# Shaping a nanobody against 1,4-dihydroxy-6-naphthoate synthase

The target is 1,4-dihydroxy-6-naphthoate synthase from Paenibacillus.

Target sequence, possibly a single domain: MVKPNLFCKVFIDTEIHQDELLHLINSEISGEVNKLEITNSTLIIEIRKNVEFDSVRSENLSDGFLFYKYYLEIEPFSEVVERDYIKAVADLLKKLWESNIGAVAACDFEDLLPRNSR

Starting nanobody, numbered sequentially along the chain: EVQLVESGGGLVQAGGSLRLSCAASGSIASSYLMRWYRQAPGKQRELVASIFRSGSTDYVDSVKGRFTISRDNAENTLYLQMNSLKPEDTAVYYCWDFVLADRGKIYWGQGTQVTVSS

The two are predicted to dock like this:
């Protein structure tokens, strides 16, 4: 039996600067910052500029998220309980949406994550 | 690292059919999303068709009903069956692979030329 892959890539649609995005994410997870990486007891998050960024193509219905300005690479810190990790990812998504930041998660457990009802 | 190699392109008369293949050097069973893109001379690269790991597919309107994307995980190959070809389908066709197992990296093939004569 293969264990599920807990890596999660979250595409981020925002006009805010990378530093502001970092601070917004850390306001939710309260982790240790090293450059564009944030680590707490549950998650490791790295913010990346998306080299495929295209503001026009990002408006496409089916694949627009692939062209968003940033993405996050998220993985569990150490041997955290899977349920706690998934909840932390879910809470981060909700925080981003509450801040009017578009966020689309691509991961093996996306069925367990909330959907953006807005 | 994944290598993608397209084949099956060529010259075909309008109304004809071609089947494109994209051979992957690694297992595509773990690919989150695979796609075909195309680029006509002097134009931007455009999405043609998508196939998710679930088997769900999506197509750009201009090819719906004429093109079929499929994948064979045992052969590590992505296909594009192109029927009722039109001169407007003339382009270089590119294979595209989104691999969650490789930290969500995106891979492109080198392309295969499709030319549809009137």
């Amino acid at each position: 039996m293969v264990k599920p892959n807990l890596f999660c890539k979250v595409f981020i649609d925002t006009e805010i600067h990378q530093d502001e995005l970092l601070h917004l994410i850390n306001s939710e997870i309260s982790g240790e910052v090293n450059k564009l990486e944030i680590t707490n007891s549950t998650l490791i998050i790295e913010i990346r500029k998306n080299v495929e960024f295209d503001s026009v193509r990002s408006e496409n219905l089916s694949d627009g998220f692939l062209f968003y300005k940033y993405y996050l690479e998220i993985e569990p810190f150490s041997e955290v309980v899977e349920r706690d990790y998934i909840k932390a990812v879910a809470d981060l998504l909700k925080k981003l949406w509450e801040s009017n930041i578009g966020a689309v998660a691509a991961c093996d457990f996306e069925d367990l994550l909330p959907r953006n009802s807005r | 690292e994944v290598q993608l190699v397209e084949s099956g392109g060529g010259l075909v008369q309008a109304g004809g059919s071609l089947r494109l293949s994209c051979a992957a050097s690694g297992s595509i069973a773990s690919s989150y999303l695979m796609r075909w893109y195309r680029q006509a001379p002097g134009k931007q690269r455009e999405l043609v068709a998508s196939i998710f790991r679930s088997g769900s597919t999506d197509y750009v309107d201009s090819v719906k009903g004429r093109f079929t994307i499929s994948r064979d995980n045992a052969e590590n190959t992505l296909y594009l069956q192109m029927n009722s070809l039109k001169p407007e389908d003339t382009a270089v066709y590119y294979c595209w692979d989104f691999v969650l197992a490789d930290r969500g990296k995106i891979y492109w093939g080198q392309g295969t030329q499709v030319t549809v004569s009137s």

All structures and binding effects described here are computed, not measured.

## CDR3 and its neighbouring loops

The first mutant changes the binder by Y32I, R103T and G104N. Y32 rests against target A106 and E110 and hydrogen-bonds to the latter. R103 lies on target F7 and forms salt bridges with E73 and E75, while the G104 backbone bonds to target K9. This set is predicted to underperform the starting design, which is retained. No reliable binding pose emerges. The lost tyrosine hydroxyl and arginine charge are plausible costs, but the changes cannot be judged separately.

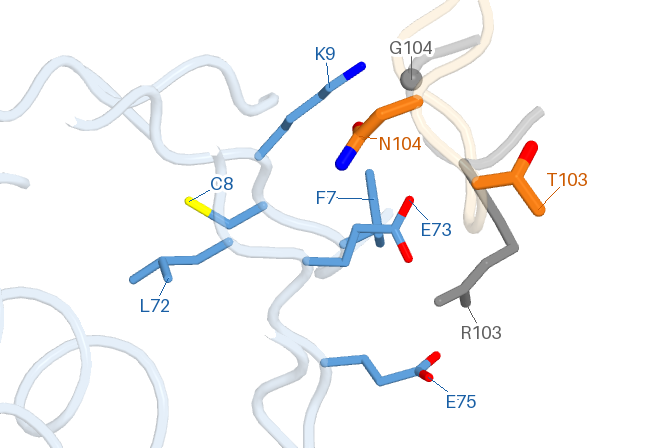
G104N and R103T are overlaid on the earlier pose near target F7, K9, E73 and E75, with old side chains gray, new ones orange and target residues blue. Throughout, dashed lines are the polar contacts of just the one model drawn; a bond that most other predictions lack is treated as absent in the text.

The next mutant combines F52W, V99N and A101R. Binder F52 and V99 have no stable contact, and A101 only grazes target N5. Predicted affinity comes out far ahead of the start, making this the best design so far. W52 now lies against target S62, D63 and F65, while N99 and R101 add no contacts. Binder Y32 also reaches target F65, and binder R53 gains a salt bridge to target E110 and a hydrogen bond to the C107 backbone. The larger indole may span a gap that phenylalanine leaves open, although its effect is not isolated.

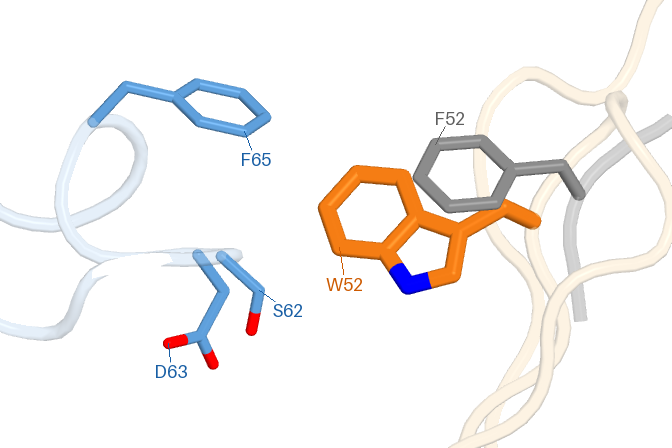
F52W is shown beside target S62, D63 and F65.

R35S and F98L alter two contacting residues: R35 pairs with target D63, and F98 touches target K9, F11, L66 and A106. The predicted outcome is a gain of affinity, and both changes are kept. S35 has no lasting partner, and L98 retains only F11. However, binder L33 now meets target F65, binder Y37 hydrogen-bonds to D63, and the binder's R45 backbone bonds to target R57. Smaller side chains may let the surrounding surface settle closer, offsetting the lost salt bridge.

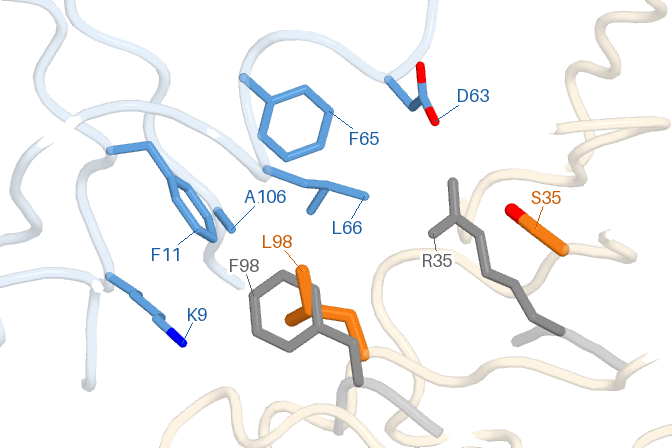
F98L and R35S appear with target K9, F11, D63, F65, L66 and A106.

Another mutant pairs D58N with R103F. D58 hydrogen-bonds to target S62, and R103 still engages target F7, E73 and E75. The pair is predicted to underperform the best design so far and is dropped. N58 keeps the bond and also leans on S62, while F103 keeps F7 but loses both salt bridges. Those losses may go uncompensated in this combination.

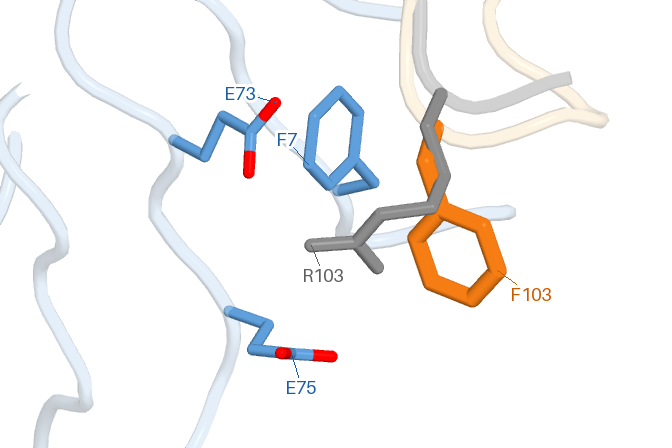
R103F is shown near target F7, E73 and E75.

## The aromatic and aliphatic contacts

Y32R and L100Y address the same stretch of target, where Y32 contacts A106 and E110, and L100 covers A106, C107 and D108. Modelled affinity comes out far behind the best design so far, and neither change is kept. The mutant cannot be placed with confidence. Arginine might complement E110 in charge, but it lacks the ring that lies on A106, and tyrosine may be too bulky for the leucine's site.

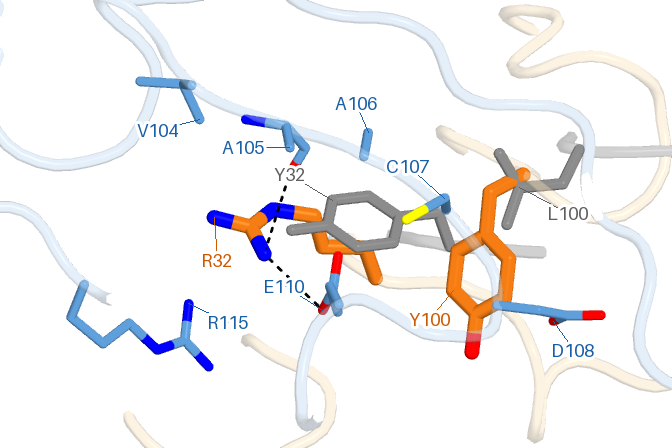
L100Y and Y32R appear beside target A106, C107, D108 and E110.

R103F returns, now with W96F. W96 sits against target L66, and R103 against target F7 and the E73 and E75 carboxylates. The prediction is a gain of affinity, so both changes carry forward. F96 retains L66 and F103 retains F7, suggesting that the salt bridges are dispensable here. Since R103F has fared differently with different partners, the smaller ring at 96 may be what helps, though the contacts do not show why.

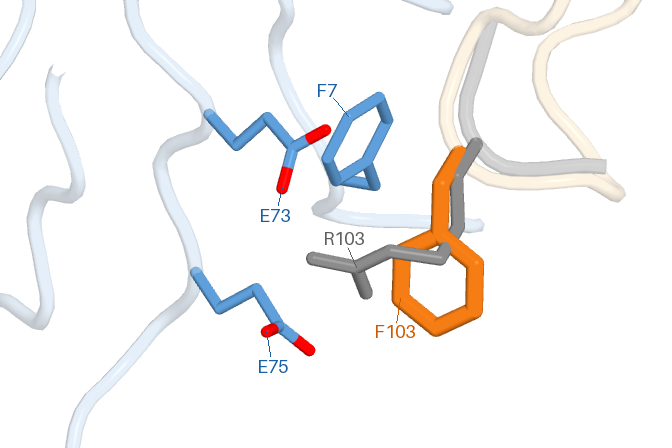
R103F is drawn with target F7, E73 and E75.

Y32T, W52I and F96V replace three binder aromatics. Y32 touches target A106 and E110, W52 target F65, and F96 target L66. The set is expected to underperform the best design so far by a wide margin and is discarded. No dependable pose is found. These shorter, branched side chains probably cannot cover the same surface as the rings.

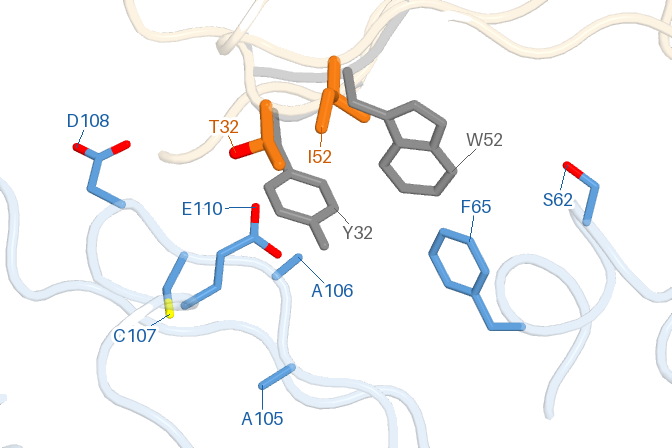
Y32T and W52I are overlaid on the earlier pose near target S62, F65, A106 and E110.

L100Y and F103W enlarge two CDR3 side chains. L100 lies along target A106 to D108, its backbone bonding to target N5, while F103 rests on target F7. Computed affinity falls far behind the best design so far, which stays unchanged. The binding geometry is unresolved. Both mutants containing L100Y fare badly, consistent with crowding at 100, but neither tests it alone.

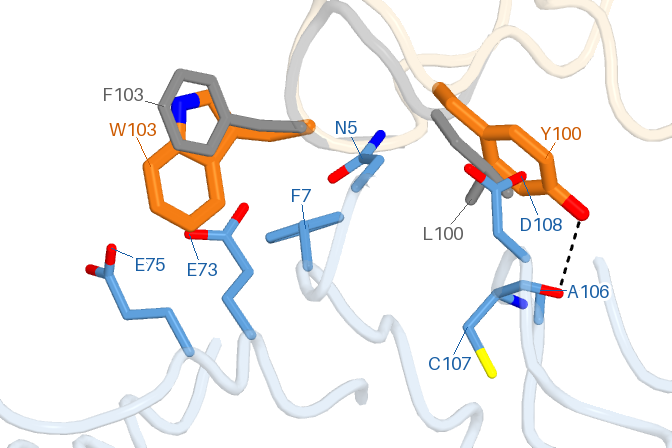
L100Y and F103W appear with target N5, F7, A106, C107 and D108.

F96Y adds a hydroxyl to the ring touching target L66, and G104D adds a side chain where the binder backbone bonds to target K9. The predicted outcome is a large loss of affinity, and the pair is set aside. No trustworthy pose results. A hydroxyl may be poorly accommodated beside leucine, or position 104 may need the small size and backbone freedom of glycine.

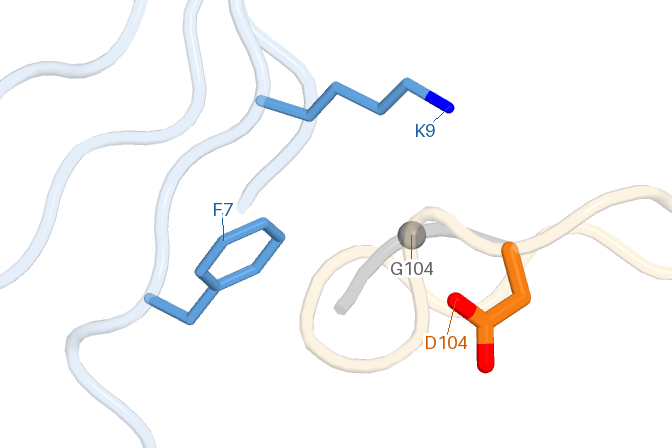
G104D is overlaid on the earlier pose beside target F7 and K9.

## Along CDR1 and CDR3

S30G alone changes a CDR1 residue with no persistent target contact. It is predicted to outperform the best design so far and is adopted. G30 makes no steady contact either, but binder framework residue W108 gains a hydrogen bond to target E52. Local contacts do not explain the gain; glycine may let the loop adopt a more suitable shape.

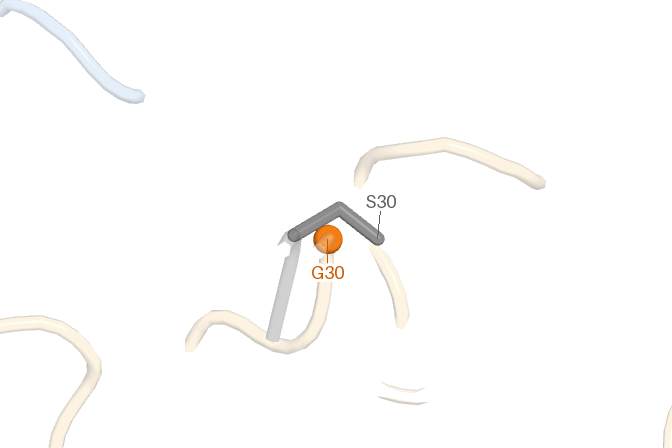
S30G is shown with no target residue near enough to draw.

F103V and K105D replace the ring on target F7 and a lysine that merely brushes target K9. Predicted affinity comes out far behind the best design so far, so both are dropped. V103 loses F7 and only skims target E73, and D105 grazes target K9 and Y71 without forming a salt bridge. Binder I106 and W108 gain packing against target E52, apparently too little to compensate. Losing the aromatic contact is a likely cost, and added negative charge may also suit this acidic region poorly.

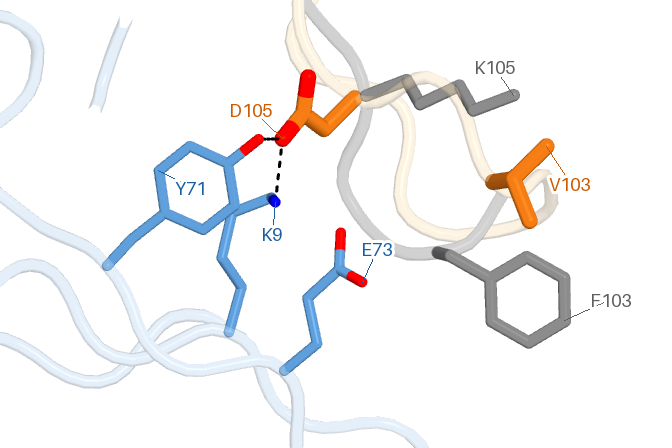
F103V and K105D appear near target K9, Y71 and E73, with the old binder overlaid on the new pose.

Y32F, F96T and L100A each trim a side chain. Y32 contacts target A106 and E110, F96 target L66, and L100 target A106 and C107. A large loss of affinity is predicted, and none is kept. The mutant has no well-defined pose. It removes a hydrogen-bonding hydroxyl and much nonpolar surface together, so either could be responsible.

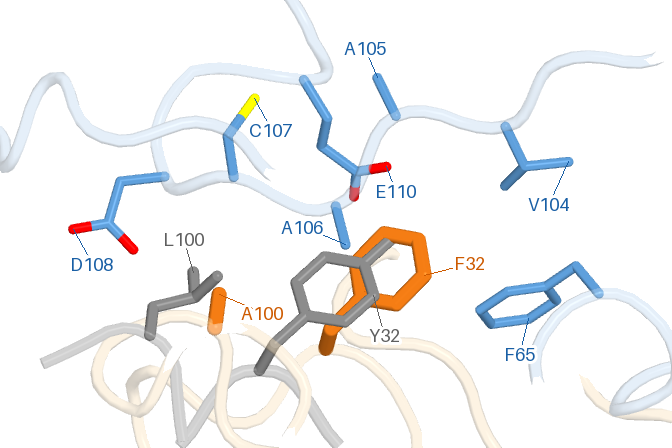
Y32F and L100A are shown with target F65, A106, C107 and E110.

Y32I, R101L and F103V alter the tyrosine on target A106 and E110, an arginine just reaching target N5, and the ring on target F7. The set is predicted to underperform the best design so far severely and is rejected. Its placement is uncertain. Y32I and F103V have each appeared in an earlier unfavorable mutant, which suggests, without proving, that the rings matter.

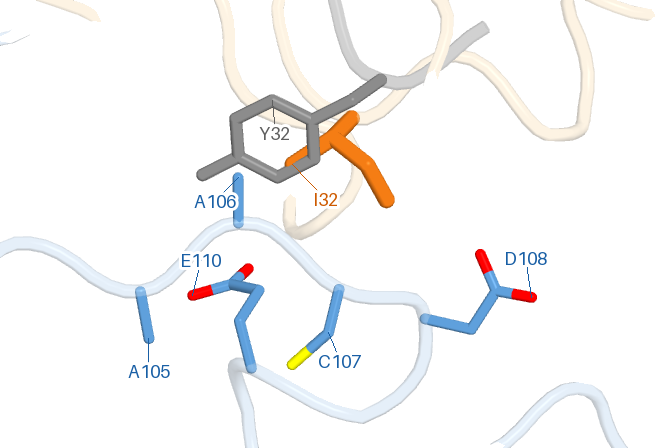
Y32I is drawn beside target A105 to D108 and E110.

## CDR2 and the polar contacts

D58N is now tested alone, in a design where D58 no longer holds a steady target contact. Its modelled affinity comes out about even with the best design so far, and D58 stays. N58 only brushes target S62, so charge here seems to matter little. This also cautions against blaming D58N alone for its earlier result with R103F.

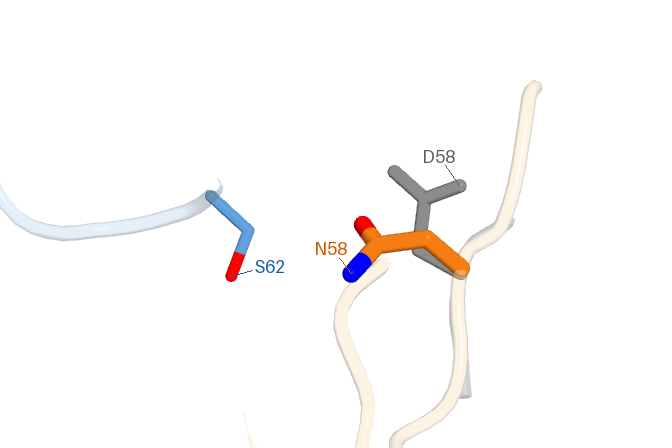
D58N is shown next to target S62.

S56T changes a CDR2 residue without a stable partner, while I106T changes a CDR3 residue lightly touching target K9, E52 and L66. The predicted outcome is a gain of affinity, and both are kept. T56 remains unengaged, but binder T106 hydrogen-bonds to target E52. A hydroxyl plausibly suits that carboxylate better than a hydrocarbon does, although S56T may contribute indirectly.

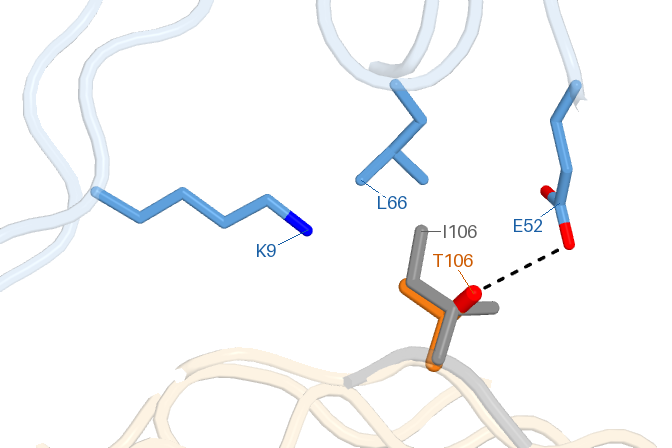
I106T appears with target K9, E52 and L66.

Y32A alone removes the ring lying on target A106 and E110, along with its hydrogen bond to E110. It is predicted to underperform the best design so far greatly, and tyrosine is retained. A32 touches only A106. Binder L33 gains contact with target F65, but binder R53 loses its salt bridge to target E110, and binder W108 its bond to target E52. The tyrosine therefore seems both to grip the target and to help position other contacts.

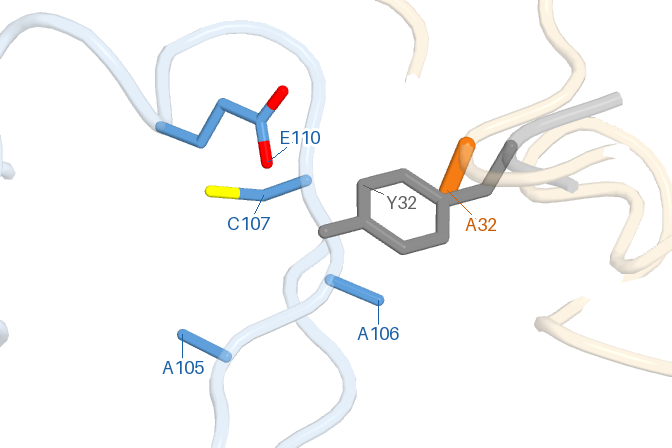
Y32A is shown beside target A105, A106, C107 and E110.

W52F and R53S change adjacent CDR2 residues. W52 rests on target F65, while R53 lies against target D108, bonds to its backbone and forms salt bridges with D108 and E110. Predicted affinity comes out behind the best design so far, and the pair is dropped. Neither new residue holds a contact. Binder R101 settles against target N5, but binder W108 loses its bond to target E52. Phenylalanine again seems too short, as at the start, and serine cannot supply arginine's reach or charge.

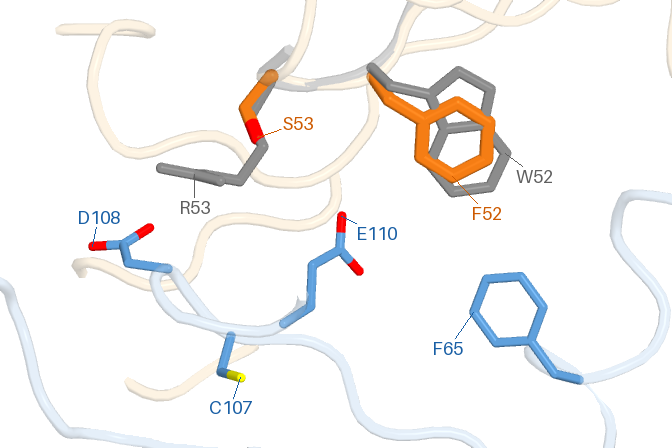
R53S and W52F appear with target F65, C107, D108 and E110.

## The whole interface

The best design overall carries S30G, R35S, F52W, S56T, W96F, F98L, V99N, A101R, R103F and I106T. Its interface is modelled with confidence, and it is predicted to bind far better than the start.

Final sequence: EVQLVESGGGLVQAGGSLRLSCAASGSIAGSYLMSWYRQAPGKQRELVASIWRSGTTDYVDSVKGRFTISRDNAENTLYLQMNSLKPEDTAVYYCFDLNLRDFGKTYWGQGTQVTVSS

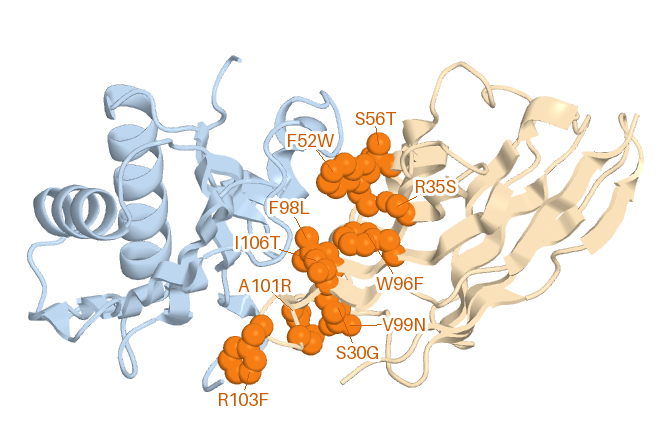
The final complex shows the target in pale blue and the binder in pale orange, with side chains that differ from the start as orange spheres.

The predictions favor a binder that covers the target's nonpolar patches and supplies partners for several nearby acids. The clearest preference is for tyrosine at binder position 32, against target A106 and E110. Combined changes also support tryptophan at 52 on target F65, phenylalanine at 96 on target L66 and at 103 on target F7, and leucine at 98 on target F11 and at 100 on target A106 and C107.

On the polar side, the favored design pairs binder R53 with target D108 and E110, and binder R101 with D108. Binder Y37 hydrogen-bonds to target D63, and binder T106 and W108 to target E52. Glycine is favored at binder position 30 and probably at 104, where the backbone meets target K9.

The predictions argue against removing the rings at 32, 52, 96 or 103, shortening R53, resizing L100 or adding a side chain at 104, though among these only position 32 is tested alone. They do not favor preserving every salt bridge, since the best design gives up those of binder R35 and R103.